A leucine at the end of a helix marked the site occupied by a nanobody on 50S ribosomal protein L32 from Verrucomicrobiae. Nothing here was measured in a laboratory: both the structures and the effect of each substitution were computed predictions.

Target sequence: MATTQERNQNRSRPTKSNSERRKRQAVHRKRLVALGMDEAVVALMSSKDVRDKLKRPAKVAKEFADKK

Starting nanobody, numbered sequentially rather than by an antibody scheme: QVQLQESGGGLVQPGGSLRLSCAASGSDFSRYIMGWYRQAPGKQREQVATINDDGRTAYADSVKGRFTISRDNAKNTVYLQMNSLKPEDTAVYYCNAYWLSRDSKNPNSWGQGTQVTVSS

Computed backbone of the complex, before any changes:
């Protein structure tokens, strides 16, 4: 269900709610899992490491592809 | 790149205990997320226990309360203490290391496995 919080992303105020931050973190981690990373590994990565890995999604996919 | 060597597997009765060790060589161990996985015949490899570089852990539901993962960065070794073993824990157990640095060419490394058999 869409929430009114997403409509507020264009507000002049700088701070998003803790709920919105948790949702974004969850989306980033799900994306790494979809690229092939193990859920437990992704769950134990810092938010910074998650964002850093997502800067190069094609590389992540190659790291976990069966390339033989 | 890191090389991993598991040890400590064997045959044990239900209710018994084993401690697996995984020695890592070749790289700075402190930047790895380490894990234990297992694979029974005809099944896919599944996560058992994972520990990150600052000591936080995650366990499969089927082993919570019975297995404990730990790491000793000075010895480049990760351990799996397995208590209250059941026949369904029978599998080859693999050590895994995932390198957190973005510069690693092969960030995902596996050991050769060690057999654990739980049989009455």
């Amino acid at each position: 269900m869409a929430t009114t919080q997403e409509r507020n992303q264009n507000r002049s105020r700088p701070t998003k709610s803790n709920s919105e931050r948790r949702k974004r973190q969850a989306v980033h981690r799900k994306r790494l899992v979809a690229l092939g990373m193990d859920e437990a590994v992704v769950a134990l990565m810092s938010s910074k490491d998650v964002r850093d890995k997502l800067k190069r999604p094609a590389k992540v996919a190659k790291e976990f592809a069966d390339k033989k | 790149q890191v090389q991993l060597q598991e040890s400590g597997g064997g045959l044990v009765q239900p209710g018994g205990s084993l401690r697996l060790s995984c020695a890592a060589s070749g790289s700075d161990f402190s930047r790895y997320i380490m894990g234990w996985y297992r694979q029974a015949p005809g099944k896919q490899r599944e996560q058992v226990a994972t520990i990150n570089d600052d000591g936080r852990t995650a366990y499969a539901d089927s082993v919570k309360g019975r297995f404990t993962i730990s790491r000793d960065n000075a010895k480049n070794t990760v351990y799996l203490q397995m208590n209250s073993l059941k026949p369904e824990d029978t599998a080859v157990y693999y050590c895994n290391a995932y390198w957190l640095s973005r510069d690693s060419k092969n960030p995902n490394s596996w050991g050769q496995g060690t057999q654990v058999t739980v049989s009455s």

That leucine, target Leu44, was surrounded by Thr50, Asn52, Arg56 and Ala58 of the binder's second recognition loop, CDR2. In CDR1, Ile33 rested on target Val41 and Met45, and Arg31 formed a salt bridge with target Asp49. Framework residues Tyr37 and Gln47 met target Asp38 and Ala40. CDR3 reached target Met37, Val41, Lys53, Lys59, Glu63 and Phe64.

Versus the starting design, the CDR3 mutant Pro107Asn was predicted to be the stronger binder. Both side chains lay against target Glu63, so the local contact did not explain the gain. Elsewhere, the backbone of binder Trp99 gained a hydrogen bond to target Lys53, and binder Leu100 and Trp110 reached target Asp49 and Lys67, although binder Arg102 lost its backbone bond to target Lys59. Removing the rigid proline may have let the loop resettle. This mutant became the running best.

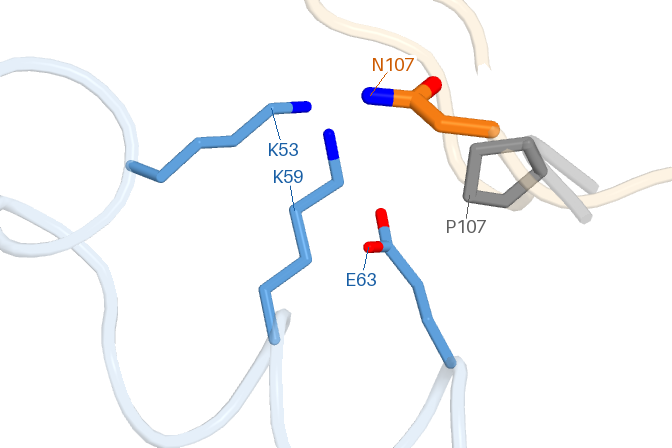
Pro107Asn near target Lys53, Lys59 and Glu63, with the old side chain gray, the new one orange and target residues blue. The close-ups each come from a single predicted structure, whose polar contacts are dashed; the text counts only contacts that most of the models share.

For Ala58Asp+Ser104Ala+Asn107Pro, the computed binding outlook was negative. Each substituted position kept its contact, but binder Tyr98 lost a hydrogen bond to target Glu63, and binder Thr50 left target Leu44. Restoring the proline plausibly contributed, though its share could not be separated.

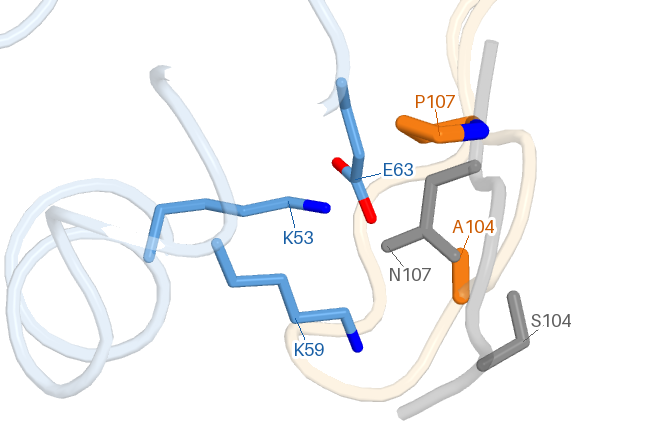
Asn107Pro and Ser104Ala near target Lys53, Lys59 and Glu63.

Put simply, Thr50Trp+Thr57Val+Asn107Leu was expected to make the binder stick far less tightly. Binder Thr50 had nestled against target Ala40 and Leu44, Thr57 had grazed that leucine, and Asn107 had touched target Glu63. The mutant could not be placed reliably on the target, leaving no new contacts to interpret. Crowding by the large tryptophan was only a possibility.

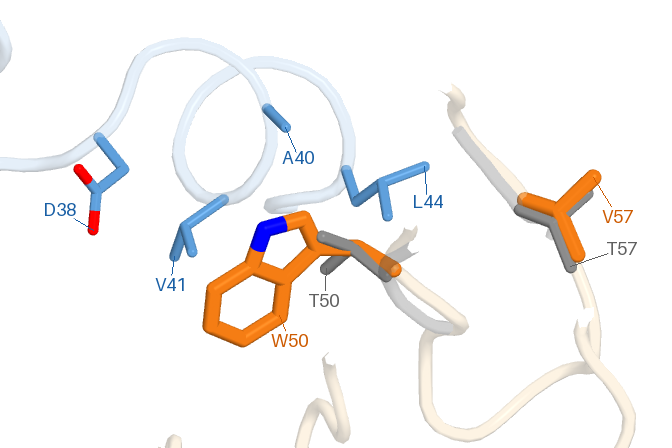
Thr50Trp and Thr57Val with target Asp38, Ala40, Val41 and Leu44.

Against the running best, Tyr98His in CDR3 lost on predicted affinity. The tyrosine had lain against target Met37, Lys53 and Phe64 while hydrogen bonding to Lys53 and Glu63. Histidine touched only target Val41 and Phe64 and made neither bond. Its shorter side chain apparently could not span both the nonpolar patch and the charged residues beside it.

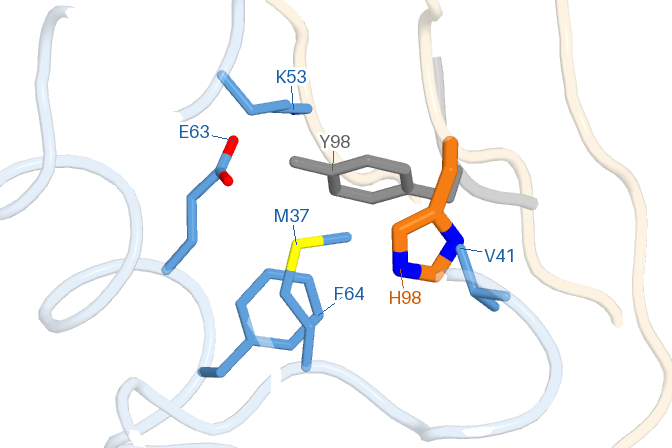
Tyr98His among target Met37, Val41, Lys53, Glu63 and Phe64.

The CDR3 mutant Asp103Gly showed improved binding in the model. The aspartate had merely brushed target Arg56 and Lys59, whereas the glycine backbone hydrogen bonded to both. An acid near basic residues looks attractive, but this one had formed no salt bridge, and backbone freedom was probably worth more. Gly103 joined Asn107 in the running best.

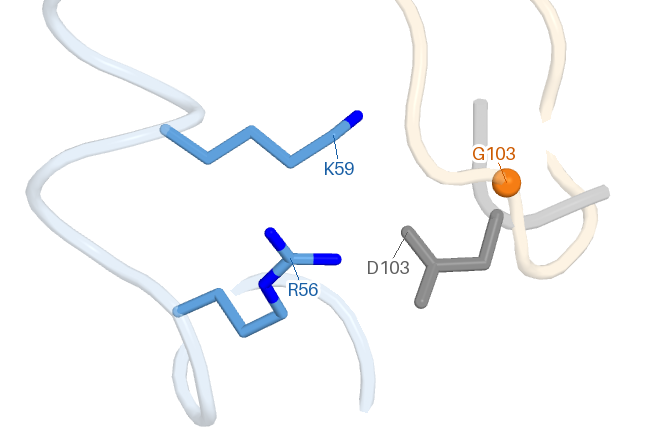
Asp103Gly beside target Arg56 and Lys59.

Versus the running best, Ala58Lys+Tyr98His+Asn107Gly was predicted to be much the weaker binder. Lys58 extended its contact from target Leu44 to Ala40 and Ala43, but His98 again lacked the tyrosine's hydrogen bonds. Binder Asn107, by now bonded to target Glu63 through both side chain and backbone, gave way to a glycine with no lasting contact. The combined loss of polar links in CDR3 was a likely cause.

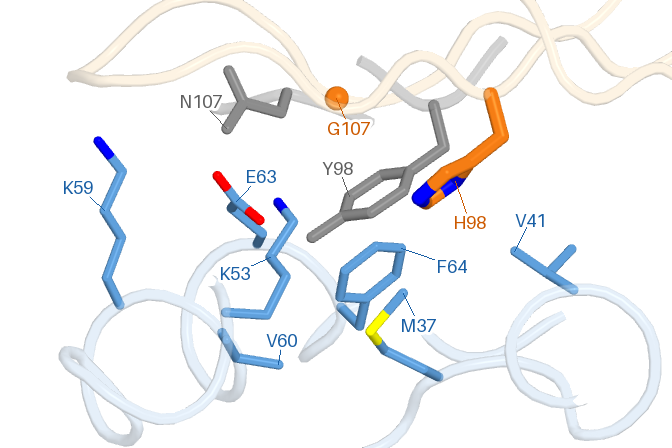
Tyr98His and Asn107Gly with target residues including Lys53, Glu63 and Phe64.

The computed binding outlook for Ala58Val+Trp99Tyr+Lys105Ser was strongly positive. Val58 covered target Ala40 as well as Leu44, a reasonable match of nonpolar surfaces. Tyr99 kept the backbone bond to target Lys53, while Ser105 gave up one to target Lys59. Nearby, binder Ser101 gained a backbone bond to target Lys53, and binder Tyr98 and Arg102 settled against target Glu63 and Arg56. No substitution could be credited alone, and all three were carried forward.

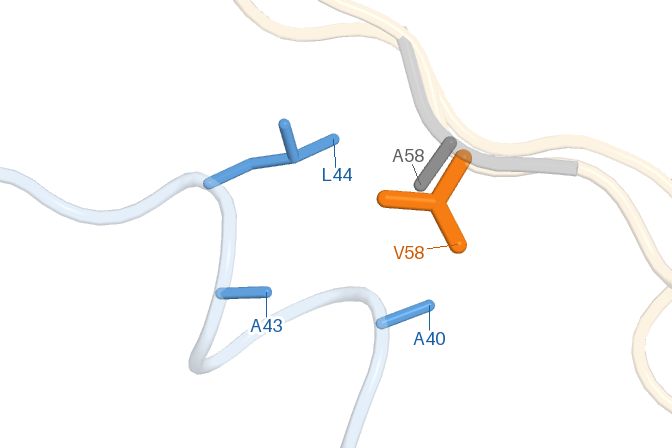
Ala58Val beside target Ala40, Ala43 and Leu44.

Asn108Phe, in CDR3, was expected to loosen the binder's hold greatly. The asparagine had touched target Glu63 and Phe64 and hydrogen bonded to the Glu63 backbone. Phenylalanine, which has no polar group to offer, kept only the Phe64 contact. Binder Tyr99 and Ser101 also lost their backbone bonds to target Lys53, suggesting that the amide had helped position the loop.

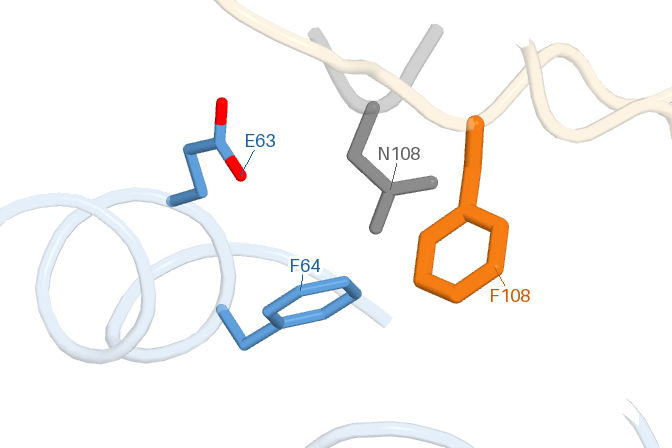
Asn108Phe beside target Glu63 and Phe64.

Against the running best, Asn52Val in CDR2 lost heavily on predicted affinity. Asn52 had both rested on target Leu44 and bonded to its backbone; valine scarcely reached it. Binder Ile33 and Thr50 also slipped from target Met45 and Ala40. Helix ends expose unpaired backbone groups, which may be why an amide suited this leucine better than a hydrocarbon did.

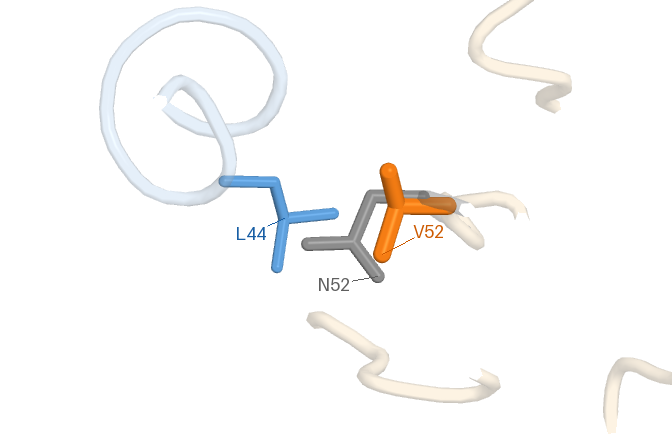
Asn52Val beside target Leu44.

The Asn107Tyr mutant showed sharply reduced binding in the model. The asparagine's hydrogen bonds to target Glu63 vanished, and the tyrosine found no stable partner. Binder Tyr98 also parted from that glutamate, and Tyr99 lost its bond to target Lys53. The bulky ring seemingly disturbed a network that the compact amide had fitted.

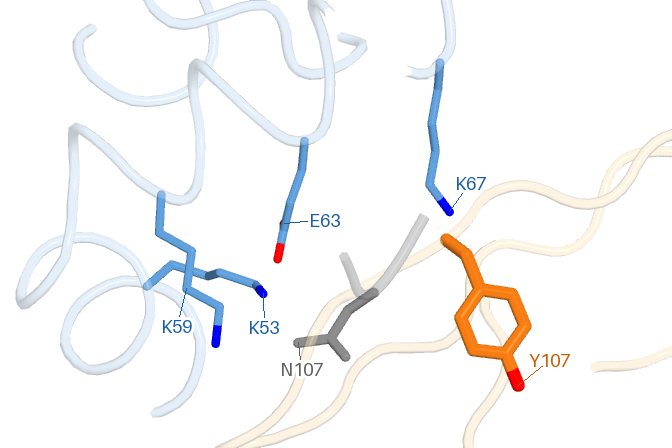
Asn107Tyr with target Lys53, Lys59, Glu63 and Lys67.

Versus the running best, Ser101Gly in CDR3 was predicted to be about as good a binder. The bond to target Lys53 came from the backbone and survived, so the serine hydroxyl appeared dispensable. The substitution was not kept.

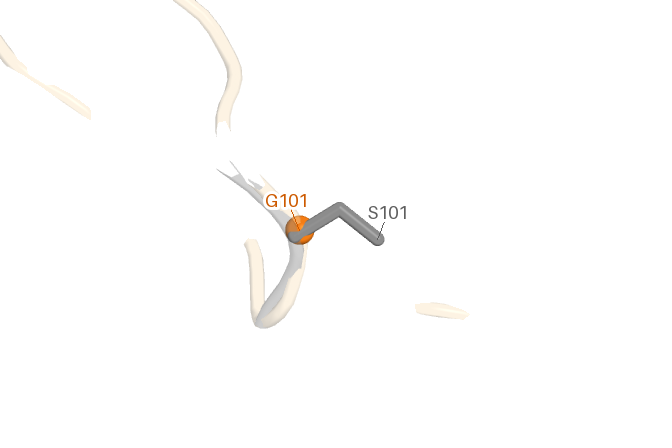
Ser101Gly, with no target residue near enough to draw.

For Tyr98Ser, the computed binding outlook was strongly negative. Serine still touched target Val41 and Phe64 but abandoned Met37, Lys53 and Glu63. Binder Arg31 and Leu100 also let go of target Asp49, and Ser101 of target Lys53, as though the tyrosine had supported the surrounding interface.

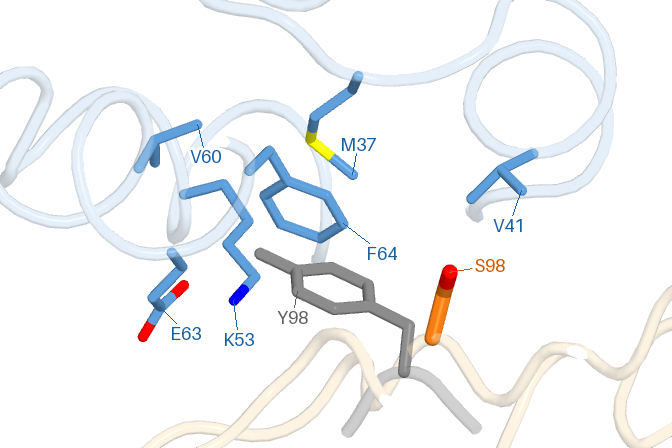
Tyr98Ser among target Met37, Val41, Lys53, Val60, Glu63 and Phe64.

Put simply, Ile33Met+Asn52Ile+Tyr98Met was expected to make the binder stick much less tightly. Met33 kept target Val41 but lost Leu44 and Met45. Ile52 and Met98 retained some packing without their predecessors' hydrogen bonds. The nanobody shifted, bringing its framework against target Ala65, Asp66 and Lys67 while releasing Asp38 and Asp49. Nonpolar contact alone may have been too unspecific to fix its orientation.

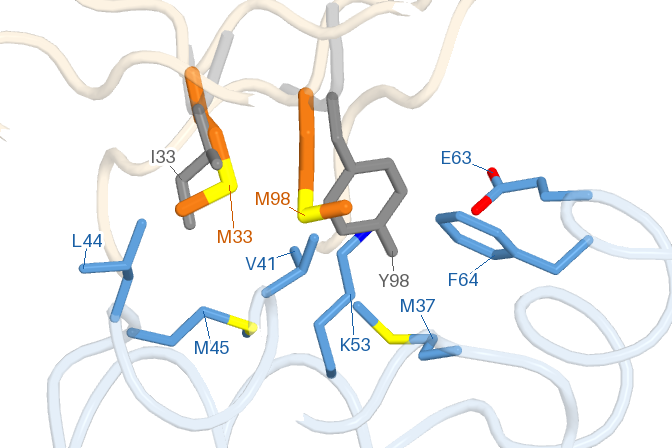
Tyr98Met and Ile33Met with target residues including Val41, Leu44, Met45 and Lys53.

Against the running best, Val58Ile+Leu100Phe+Ser105Asn lost by a wide margin on predicted affinity. Ile58 kept the valine's partners, Phe100 spread from target Met45 and Asp49 onto Met37, Val41 and Lys53, and Asn105 gained a hydrogen bond to target Lys59. Yet binder Arg31 lost its salt bridge, and Tyr99 and Ser101 their backbone bonds to target Lys53. The added contacts apparently did not repay those losses.

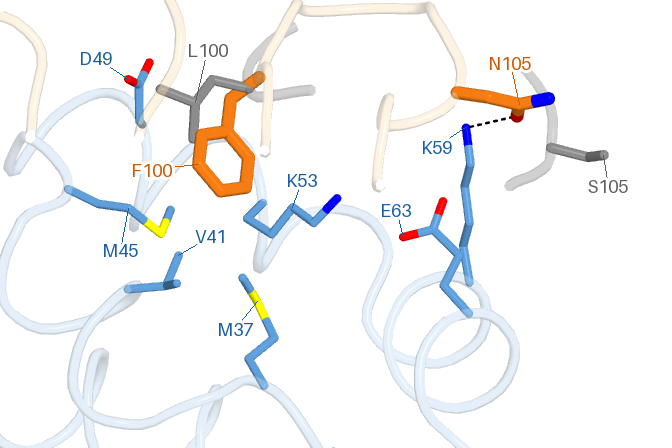
Leu100Phe and Ser105Asn with target residues including Met45, Asp49, Lys53 and Lys59.

The Val58Glu mutant showed essentially unchanged binding in the model. Glutamate preserved contact with target Ala40 and Leu44 and added Ala43, perhaps using its methylene groups while leaving its charge in water. Valine stayed in the running best.

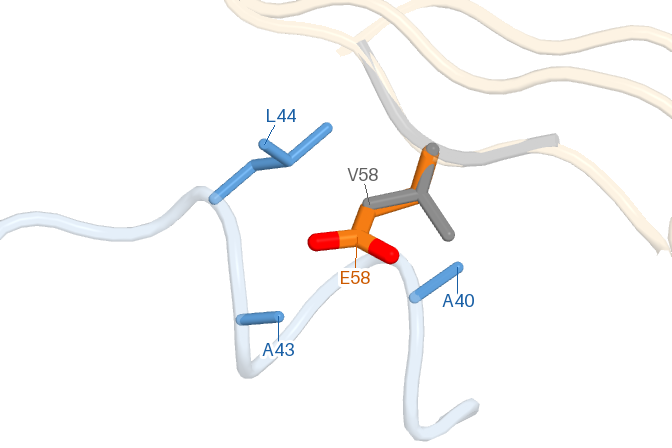
Val58Glu beside target Ala40, Ala43 and Leu44.

Versus the running best, Leu100Phe alone was predicted to be a far weaker binder. The ring kept the leucine's contacts with target Met45 and Asp49 and added Lys53, but binder Tyr99 and Ser101 again lost their bonds to that lysine. Phenylalanine probably obstructed the close approach of the CDR3 backbone, which could also account for the earlier mutant that contained it.

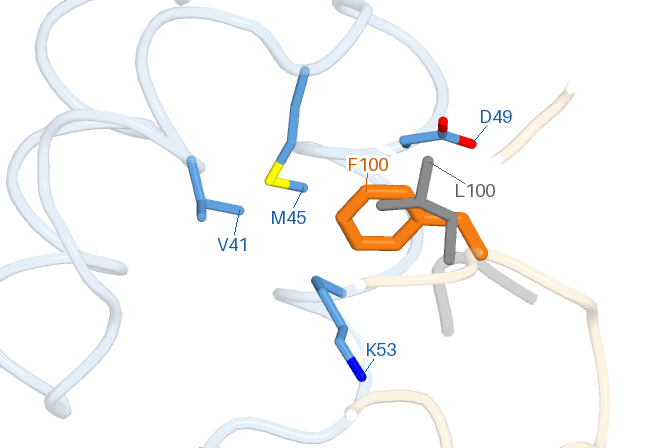
Leu100Phe among target Val41, Met45, Asp49 and Lys53.

The computed binding outlook for Tyr99Val was negative. Its own backbone bond to target Lys53 persisted, but binder Ser101 lost its bond to that lysine, and binder Arg102 left target Arg56 and Lys59. The effect seemed indirect: an aromatic residue, whether tryptophan or tyrosine, may support the loop's shape better than a small branched one.

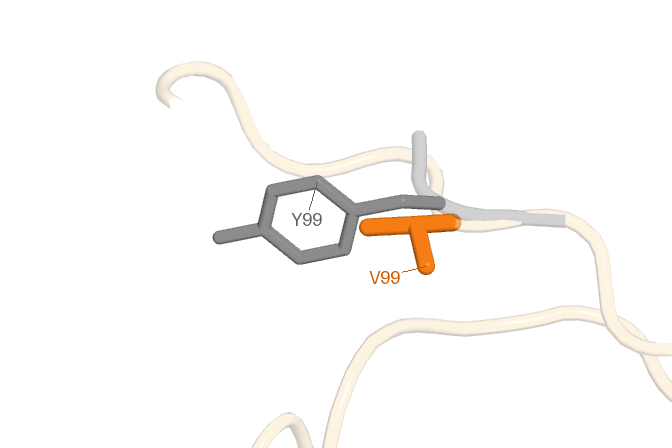
Tyr99Val, with no target residue close enough to show.

Ser105Tyr was expected to leave the binder sticking about as before. Both residues only skimmed target Lys59 and Glu63, suggesting that this CDR3 position had room for a ring but little use for one. Serine was retained.

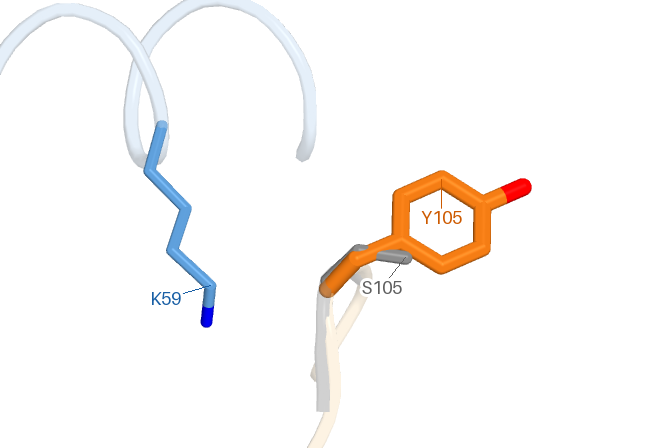
Ser105Tyr near target Lys59.

Against the running best, Arg31His+Tyr98Asp+Gly103Asp lost heavily on predicted affinity. His31 did not replace the salt bridge to target Asp49, and Asp98 kept only target Val41 and Phe64. Asp103 reversed an earlier favorable substitution and hardly touched the target, although by this stage the glycine, too, only brushed target Lys59. The cost could not be apportioned, but the other replacements of binder Tyr98 made that position a likely contributor.

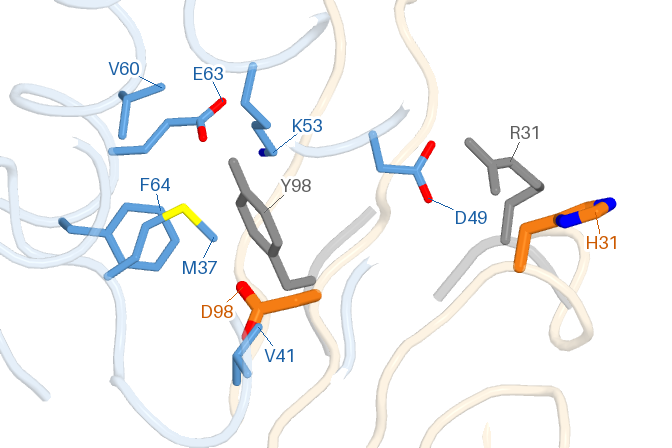
Tyr98Asp and Arg31His with target residues including Val41, Asp49, Lys53 and Phe64.

The best design overall was Ala58Val+Trp99Tyr+Asp103Gly+Lys105Ser+Pro107Asn. Its interface was modelled with confidence, and it was predicted to bind far better than the starting nanobody.

Final sequence: QVQLQESGGGLVQPGGSLRLSCAASGSDFSRYIMGWYRQAPGKQREQVATINDDGRTVYADSVKGRFTISRDNAKNTVYLQMNSLKPEDTAVYYCNAYYLSRGSSNNNSWGQGTQVTVSS

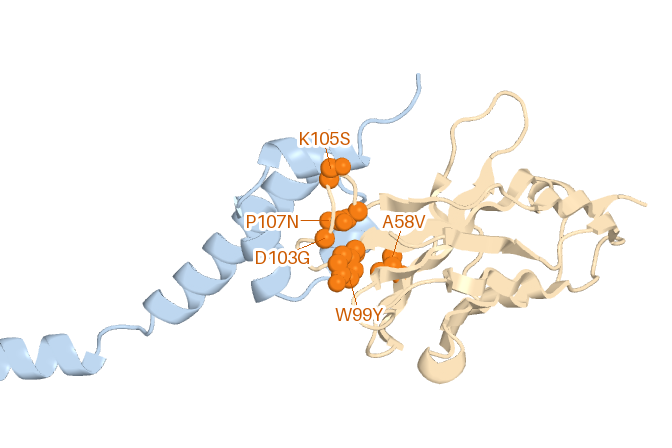
The final complex, with the target pale blue, the binder pale orange and side chains that differ from the start as orange spheres.

The predictions favored a binder that covered this target's nonpolar patches and secured their edges with hydrogen bonds. Binder position 98 called for tyrosine, which lay across target Met37, Val41 and Phe64 while bonding to Lys53 and Glu63. Asparagine was preferred at binder position 52, for the backbone of target Leu44, and at 107 and 108, for target Glu63. Leucine at 100 fitted target Met45 and Asp49, while an aromatic residue at 99 and glycine at 103 appeared to help the CDR3 backbone approach target Lys53 and Lys59. Binder Arg31, Ile33 and Thr50 supplied a salt bridge and packing, though none was varied alone.

Some latitude existed at binder positions 58, 101 and 105, which tolerated glutamate, glycine and tyrosine, respectively. The predictions disfavored proline at 107, bulky rings at 100, 107 or 108, smaller residues at 98, and trading the amide at 52 for a nonpolar group. Extra contact was not predicted to pay when it cost the backbone hydrogen bonds to target Lys53.